A tryptophan in a short helix marked the site on our target, a CobW C-terminal domain-containing protein from Deinococcus. A second tryptophan sat just before it, with polar helix residues, a hydrophobic strand and a loop near the C-terminus close by. The binder was a nanobody, numbered here straight along its chain rather than by an antibody scheme.

The target sequence, possibly one domain of the protein: MISVSRTSALSTPNRRKSFTLEADQCLSLWGWQALTERIVTRPGHVLRVKGHLSLDAHPERLLVQAVRDVMTIEPTGQPRDNTCQLVVIGRDLNPSEEREFFARALTFQPSNPLARTGVAAER

The starting nanobody: QVQLVETGGGLVQPGGSLRLSCTASGFIFELFIMTWYRQAPGKQRELVAVIKFDNSNTNYTDSVRGRFTISRDNTKNMVYLQMNSLKPEDTAVYYCNVKGFNSWGQGTQVTVSS

Here is the predicted structure of the unmutated complex.
Amino acid sequence: MISVSRTSALSTPNRRKSFTLEADQCLSLWGWQALTERIVTRPGHVLRVKGHLSLDAHPERLLVQAVRDVMTIEPTGQPRDNTCQLVVIGRDLNPSEEREFFARALTFQPSNPLARTGVAAER
Amino acid sequence: QVQLVETGGGLVQPGGSLRLSCTASGFIFELFIMTWYRQAPGKQRELVAVIKFDNSNTNYTDSVRGRFTISRDNTKNMVYLQMNSLKPEDTAVYYCNVKGFNSWGQGTQVTVSS
Repeated sequence: MISVSRTSALSTPNRRKSFTLEADQCLSLWGWQALTERIVTRPGHVLRVKGHLSLDAHPERLLVQAVRDVMTIEPTGQPRDNTCQLVVIGRDLNPSEEREFFARALTFQPSNPLARTGVAAER
Repeated sequence: QVQLVETGGGLVQPGGSLRLSCTASGFIFELFIMTWYRQAPGKQRELVAVIKFDNSNTNYTDSVRGRFTISRDNTKNMVYLQMNSLKPEDTAVYYCNVKGFNSWGQGTQVTVSS
């Protein structure tokens, strides 16, 4: 039964992988902050992010590039198209987990904005 | 590249006031939650105040609540910390930052002493 499982030469080493986060809707400002924190707190795993976002609080389509080298979000000069598309290059990331997080972030609204700024939110 | 420059520190007597300023560049300022931290000699950096995307969403650590006020001007890319009723325990280097970021400026020294 276990003839091959313990010595799988195909187990993934710490190689870079790429995947895409996509949505046909705007990302909320709160979701944007949550996404930014998730990126910047995992520098050994999220290596590069690049793509475009529509934010519900900003009228222009925005160009985003990953924090590890540069944390930039710049207006493109074009109206937002209510879509998001980010290419993520990372190490030891589970794309399903990242897509699930992103889906929750799209409409994230804190239940009490003041209560969410406590020390625990720094983590 | 995020750049944060803190100013407004100085020497002040207990009960006095100071207003700290932070000039931010390298990002679209209004899309980020901003913070003030402080670090006393030999201690870990601690959170002081947080301001969300506008001036209506603020919070503070208990030791400064009612004495300190964080505010922002999104047209000038500035965040401020008004410090009133200063105490010797407020003596520290004060830093502004984007919430969650680990890139720090030089800070500004605040010294409260008689």

Nothing was measured at the bench: every structure and every effect on binding came from computation.

That marker residue was the target's Trp32. The nanobody's CDR1 lay against it and the strand around target Ile73, CDR2 met target Trp30 and the loop around Thr117, and CDR3 reached further along the helix. In each round, a script mutated the nanobody, and the variant was compared with the baseline, the best design up to then.

## Round 1: Gly100

We began in CDR3 with Gly100 to Lys. The glycine only grazed the target's Glu37, Val40 and Thr41. The variant was less likely to bind, by the model, and could not be placed reliably. A lysine near a glutamate might have seemed attractive, but its long, charged side chain may have fitted poorly beside the helix.

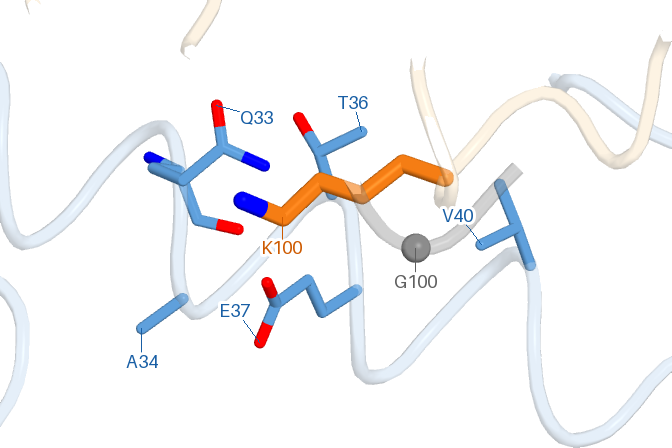
Gly100 to Lys, laid onto the baseline pose near target Thr36, Glu37 and Val40, with the old side chain gray, the new one orange and target residues blue. In every panel, a dashed line is a polar contact in that particular model; only those that persist from model to model count as bonds in the text.

## Round 2: Leu31 and Asn59

Next came Leu31 to Gly in CDR1 and Asn59 to Asp in CDR2. The leucine rested against target Leu29, Leu55 and Ile73 and made a backbone hydrogen bond to Trp32. The asparagine hydrogen-bonded to target Thr117 and the backbone of Leu114.

The predicted loss was large, and no dependable pose emerged. Glycine removed hydrophobic bulk, while aspartate replaced a hydrogen-bond donor with a negative charge. Either could have been responsible.

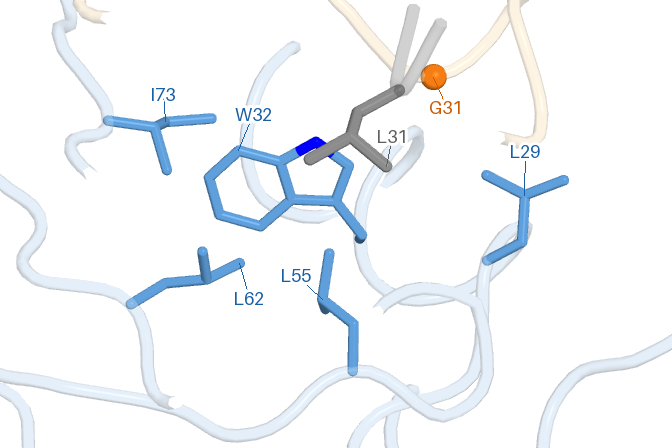
Leu31 to Gly, with target Leu29, Trp32, Leu55 and Ile73.

## Round 3: Ser56 and Lys99

Ser56 to Asn in CDR2 was paired with Lys99 to Val in CDR3. The serine had no lasting contact, whereas the lysine formed a salt bridge with target Glu37 and a backbone hydrogen bond to Gln33. The calculation strongly disfavored the pair and left the binding geometry uncertain. Valine could not keep the salt bridge, a plausible cost, but neither mutation was tested alone.

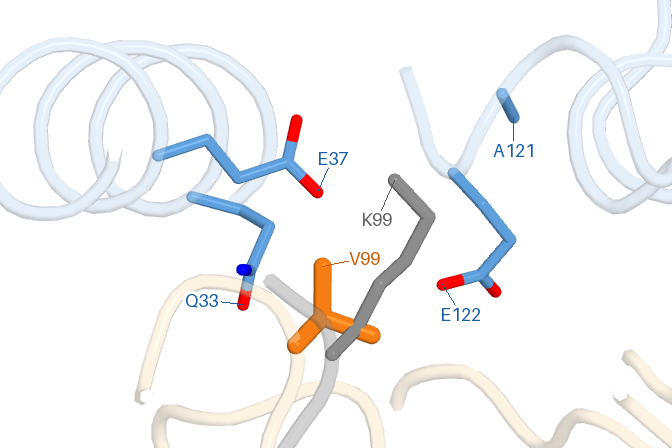
Lys99 to Val, overlaid on the baseline pose beside target Gln33 and Glu37.

## Round 4: Phe101

Phe101 to Leu altered a CDR3 ring that lay against the target's Thr36, Val40 and Met71. This variant was predicted to bind more weakly, with no trustworthy placement. Leucine was still hydrophobic, but in this baseline it may have covered the patch less fully.

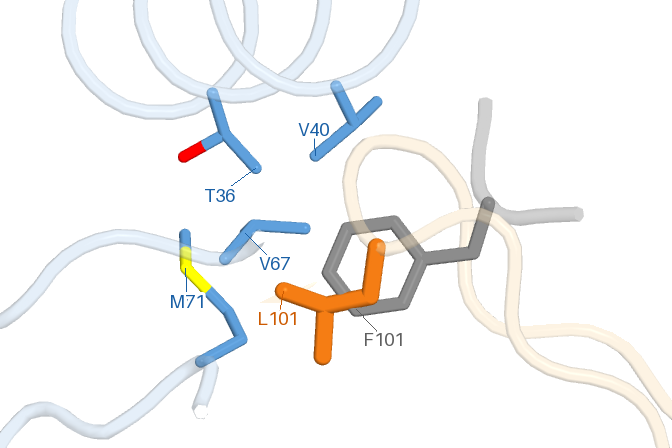
Phe101 to Leu, set on the baseline pose near target Thr36, Val40 and Met71.

## Round 5: Phe32

In CDR1, Phe32 to Val replaced the ring that leaned on target Trp32 and Ile73. By the model, binding became far less likely, and the complex was poorly defined. A short, branched valine probably could not span the tryptophan and the strand as the flat ring had.

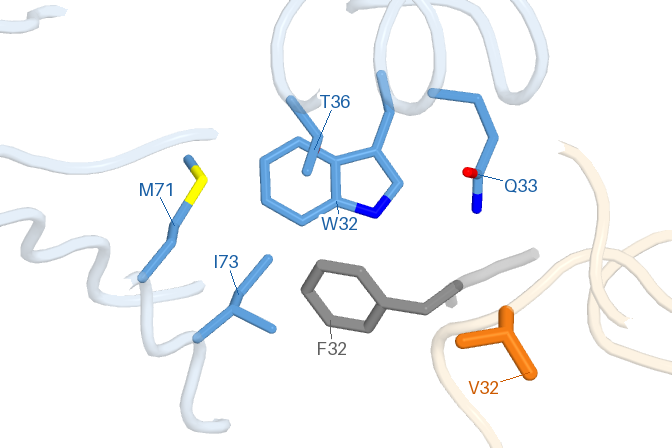
Phe32 to Val, facing target Trp32, Met71 and Ile73.

## Round 6: Ser56

Ser56 to Leu changed a CDR2 residue with no steady partner on the target. A predicted loss followed, without a reliable pose. The contacts did not explain it, though the serine may have mattered to the loop's own shape.

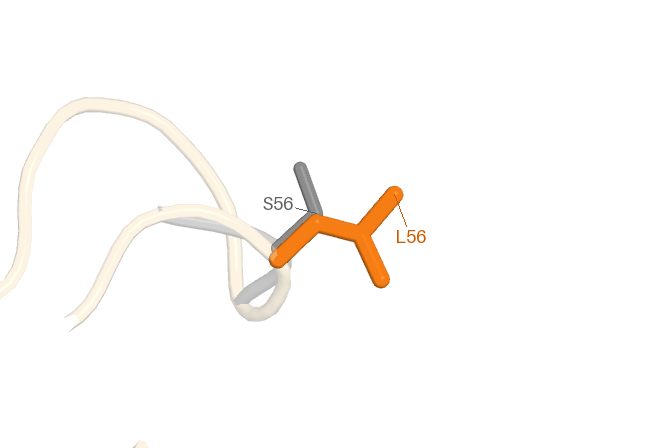
Ser56 to Leu on the baseline pose, with no target residue close enough to draw.

## Round 7: Lys52

Lys52 to Arg kept the positive charge on a CDR2 side chain lying against target Trp30 and Thr117. The calculation disfavored it and could not settle on a binding mode. Arginine's broader tip may have been hard to accommodate between the tryptophan and the target loop.

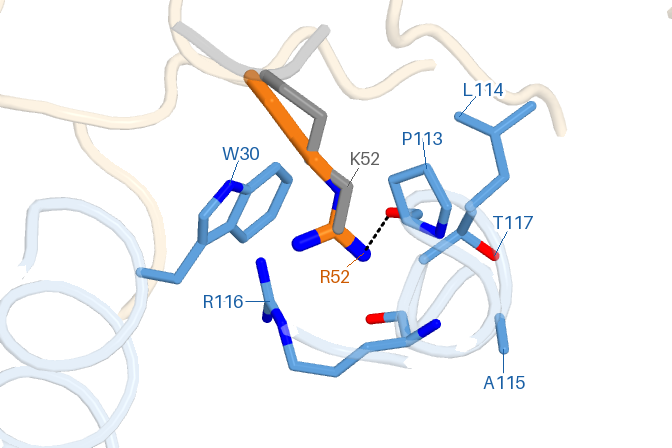
Lys52 to Arg, among target Trp30, Leu114, Arg116 and Thr117.

## Round 8: Ile33

Ile33 to Leu moved a branch point in CDR1. The isoleucine sat against target Gln33 and hydrogen-bonded to it through the backbone. The nanobody was predicted to bind much more weakly, and its position became uncertain. Since the two side chains were the same size, shape or backbone preference probably made the difference.

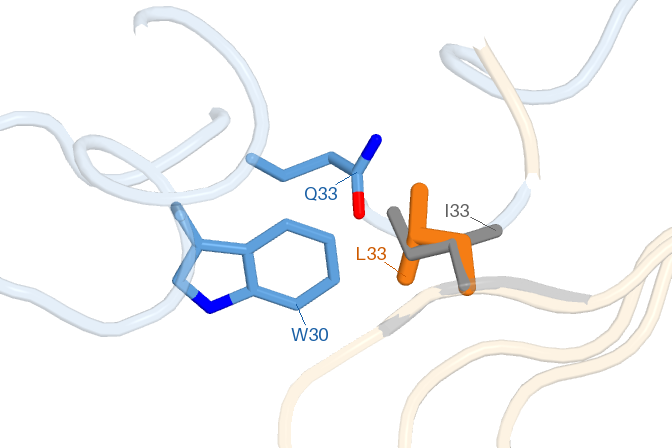
Ile33 to Leu, superposed on the baseline pose by target Trp30 and Gln33.

## Round 9: Phe53

Phe53 to Tyr added a hydroxyl to the CDR2 ring nestled against target Leu29 and Trp30. The result was a large predicted loss, with no credible pose. The hydroxyl may have lacked room, or a polar partner, on this hydrophobic surface.

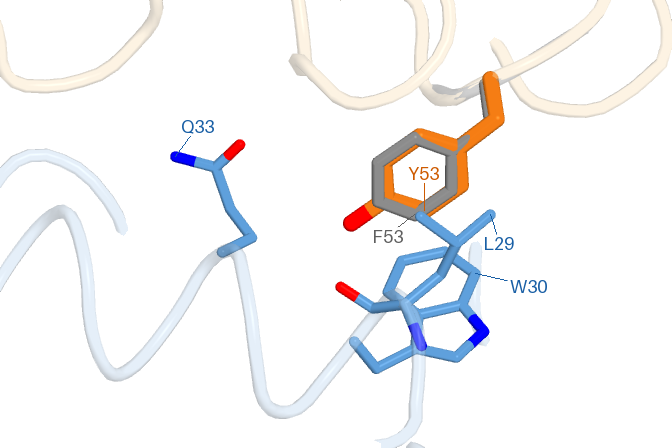
Phe53 to Tyr, laid onto the baseline pose near target Leu29, Trp30 and Gln33.

## Round 10: Asn59

Asn59 to Leu exchanged the amide that hydrogen-bonded to target Thr117 and the Leu114 backbone for a hydrocarbon of similar size. The model rated this variant less likely to bind and gave it no firm placement. Leucine's side chain could form no hydrogen bonds, which suggested that the target loop needed a polar partner here.

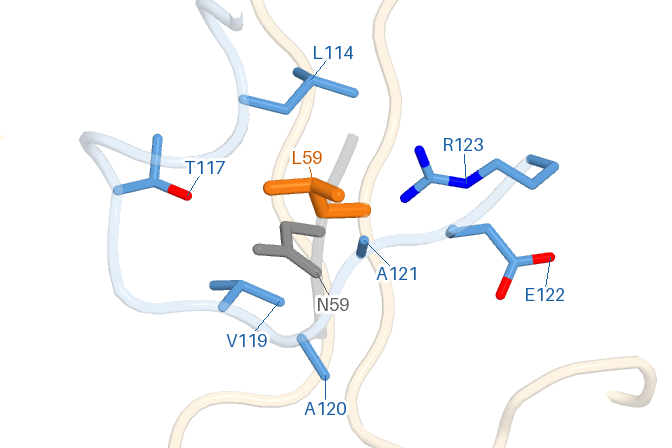
Asn59 to Leu, beside target Leu114, Thr117 and Val119.

## Round 11: Gly100

Gly100 to Glu put a negative charge where glycine skimmed target Glu37, Val40 and Thr41. It was disfavored by the calculation, and the pose was unresolved. Repulsion from Glu37 was possible, but lysine had also lost ground, so length or charge of either sign was the more economical explanation.

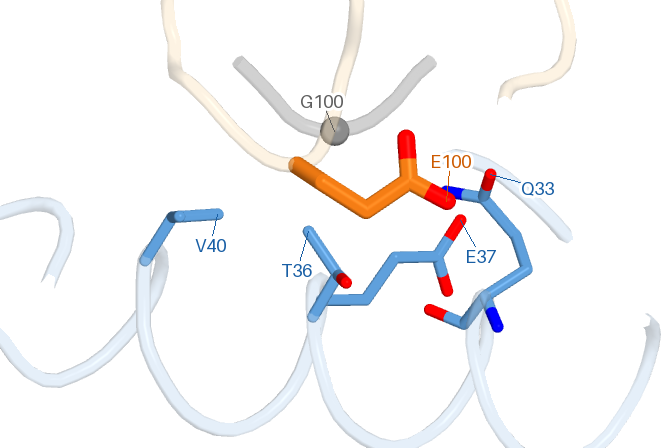
Gly100 to Glu, overlaid on the baseline pose near target Gln33, Glu37 and Val40.

## Round 12: Lys52

Lys52 to Gly removed the side chain that lay against target Trp30 and Thr117. This design was predicted to bind far more tightly, and it became the baseline.

The glycine itself only brushed target Leu114, but its neighbors found new partners. The nanobody's Ile33 and Val50 now met Leu114, and its Asn57 met target Pro113, although Leu31 lost touch with target Ile73. Together with the arginine result, this suggested that a long, positive side chain had been keeping the target loop from settling against CDR2.

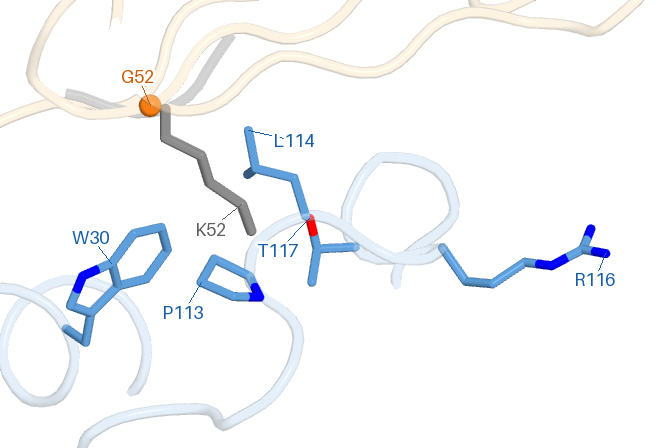
Lys52 to Gly, with target Trp30, Pro113, Leu114 and Thr117.

## Round 13: Gly100

Gly100 to Thr was tried with the glycine now only just reaching target Val40. There was a predicted gain, and the threonine was carried forward.

It made light contact with target Gln33, Thr36 and Val40. Meanwhile, the nanobody's Ile33 parted from target Leu114, and Lys99 lost its salt bridge to target Glu37, so that bridge appeared dispensable here. A compact, neutral residue may have suited the helix better than lysine or glutamate, though those had been tested on an earlier baseline.

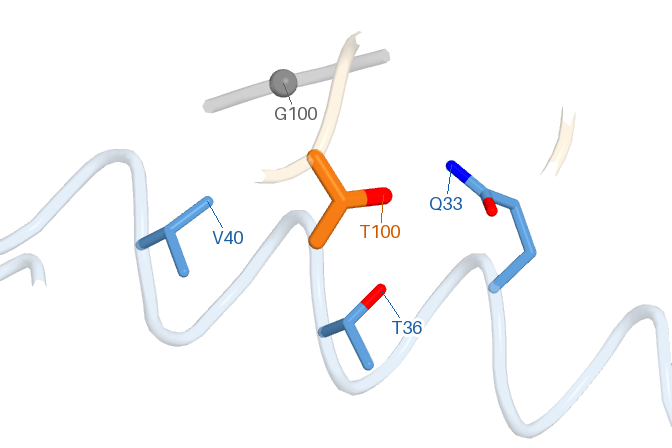
Gly100 to Thr, next to target Gln33, Thr36 and Val40.

## Round 14: Val50 and Thr58

Val50 to His and Thr58 to Pro both fell in CDR2, where the valine pressed against target Leu114 and the threonine grazed it. Together they made binding much less likely, by the model.

The histidine reached target Leu114 and Gly118, but the proline had no steady contact, and the nanobody's Asn57 let go of Leu114. A bulkier, polar ring or a proline-distorted backbone could each have disturbed the fit.

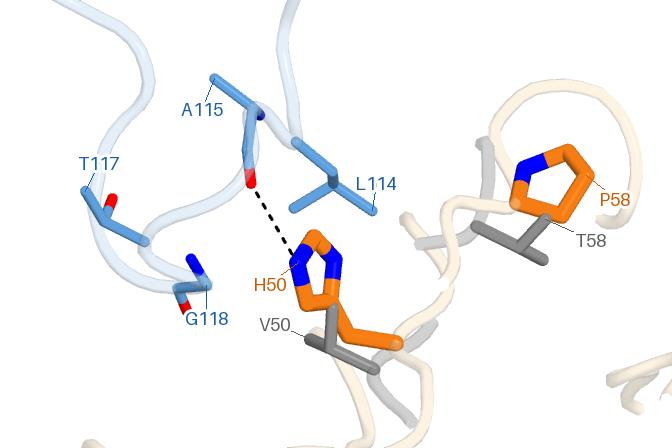
Val50 to His and Thr58 to Pro, by target Leu114, Thr117 and Gly118.

## Round 15: Phe53

Phe53 to Trp enlarged the ring resting on target Leu29 and Trp30. The calculation came out heavily against it and found no convincing pose. Like tyrosine, tryptophan added both bulk and a polar group, and this spot seemed not to welcome that combination.

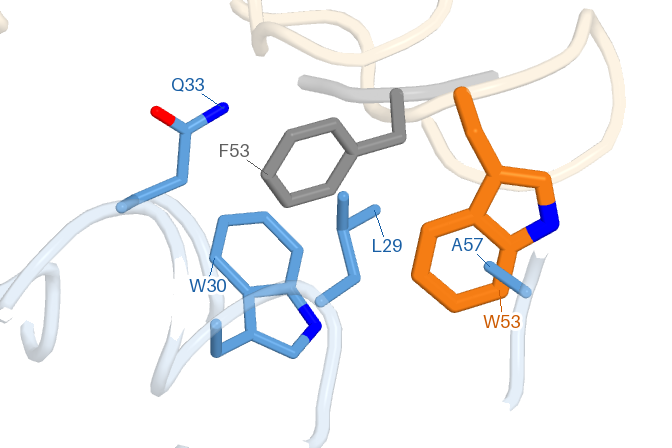
Phe53 to Trp, with target Leu29, Trp30 and Gln33.

## Round 16: Thr58 and Phe101

Thr58 to Val was combined with Phe101 to Leu. The threonine lightly touched target Leu114, and the phenylalanine by now only skimmed target Met71. The pair was favored by the calculation, and both mutations entered the baseline.

Each new residue kept the same faint contact, so the contacts did not explain the gain, and neither mutation could claim it. Leu101 had brought a predicted loss in round 4, when the ring was more engaged. Its removal may have cost less in this setting.

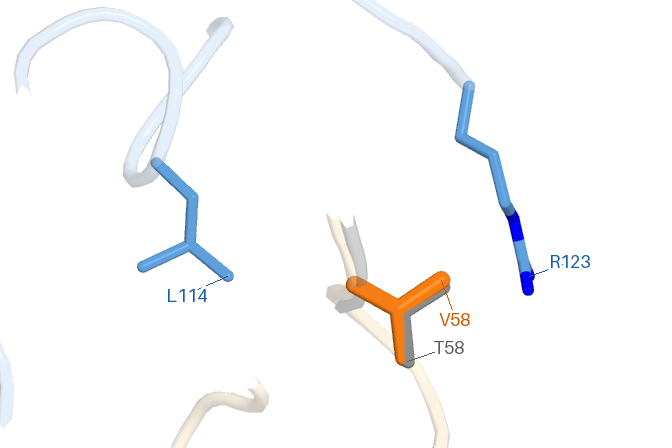
Thr58 to Val, with target Leu114 and Arg123.

## Round 17: Ile33 and Ile51

Ile33 to Tyr and Ile51 to Trp introduced aromatic rings into CDR1 and CDR2. Ile33 lay against target Trp30 and Gln33, while Ile51 just brushed target Leu114. Much weaker binding was predicted.

The pose shifted: the tyrosine kept only Gln33, and the tryptophan had no stable partner. The nanobody's framework Leu47 also lost target Gly118, and its Asn57 lost Leu114. Crowding by either ring was a plausible cause.

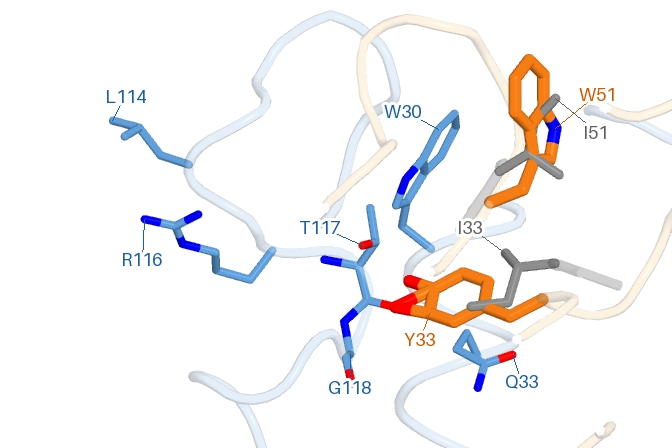
Ile33 to Tyr and Ile51 to Trp, near target Trp30, Gln33 and Leu114.

## Round 18: Asn57 and Val58

Asn57 to Asp came with Val58 to Thr, a return to the original residue. The asparagine sat against target Trp30, Pro113 and Leu114, and the valine grazed Leu114. Predicted binding was essentially unchanged, so the baseline stayed.

Both replacements kept those contacts, although the nanobody's Leu47 slipped off target Gly118. Preserving shape may have mattered more than polarity at these positions, unless opposing effects canceled.

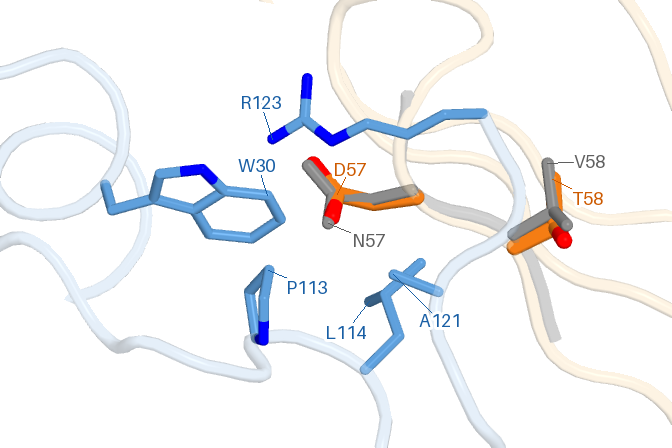
Asn57 to Asp and Val58 to Thr, beside target Trp30, Pro113 and Leu114.

## Round 19: Phe53 and Ser56

Phe53 to Val was joined by Ser56 to Asn. The ring covered target Leu29, Trp30 and Gln33, while the serine still had no regular partner. This brought a steep predicted loss and no reliable geometry. Valine was probably too small to replace the ring, but Asn56, also present in round 3, could have contributed.

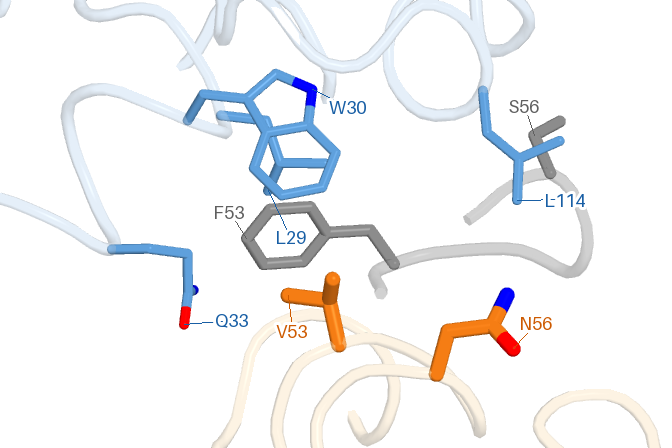
Phe53 to Val and Ser56 to Asn, with target Leu29, Trp30 and Gln33.

## The design and its target

The best design overall came from round 16 and carried Lys52 to Gly, Thr58 to Val, Gly100 to Thr and Phe101 to Leu. It was predicted to bind far more tightly than the start, with a confidently modelled interface.

Its sequence: QVQLVETGGGLVQPGGSLRLSCTASGFIFELFIMTWYRQAPGKQRELVAVIGFDNSNVNYTDSVRGRFTISRDNTKNMVYLQMNSLKPEDTAVYYCNVKTLNSWGQGTQVTVSS

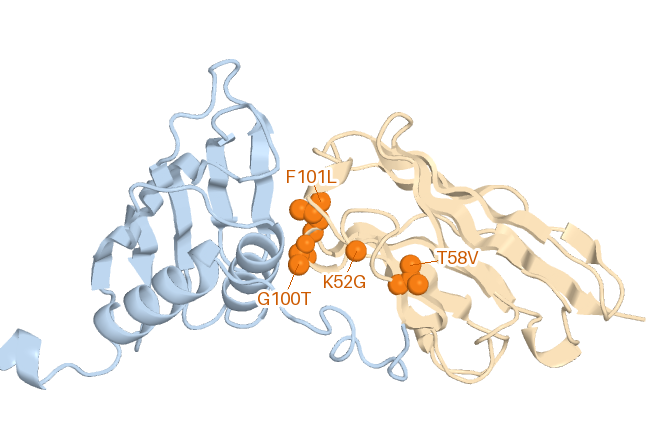
The final complex, with the target pale blue, the nanobody pale orange and side chains that differ from the start as orange spheres.

The predictions favored precisely shaped hydrophobic residues around the target's tryptophans: nanobody Phe32 against Trp32 and Ile73, Ile33 against Trp30 and Gln33, and Phe53 against Leu29, Trp30 and Gln33. Even conservative replacements at 33 and 53 were strongly disfavored. Alongside them, the nanobody's Leu31 met target Leu55 and made a backbone hydrogen bond to Trp32, while its Ile28, never varied, lay on target Glu74 and Pro75.

At the target's loop, the calculation favored making room with glycine at nanobody position 52. The nanobody's Val50, Asn57 and Asn59 then gathered around target Leu114, with Asn59 hydrogen-bonding to its backbone. Beside target Thr36, it preferred a small, neutral threonine at position 100, while the support for Val58 and Leu101 applied only to the pair.

What the predictions argued against was a long, charged side chain at 52 or 100, a hydrophobic substitute at 56 or 59, a small residue at 32, and a larger or more polar ring at 53.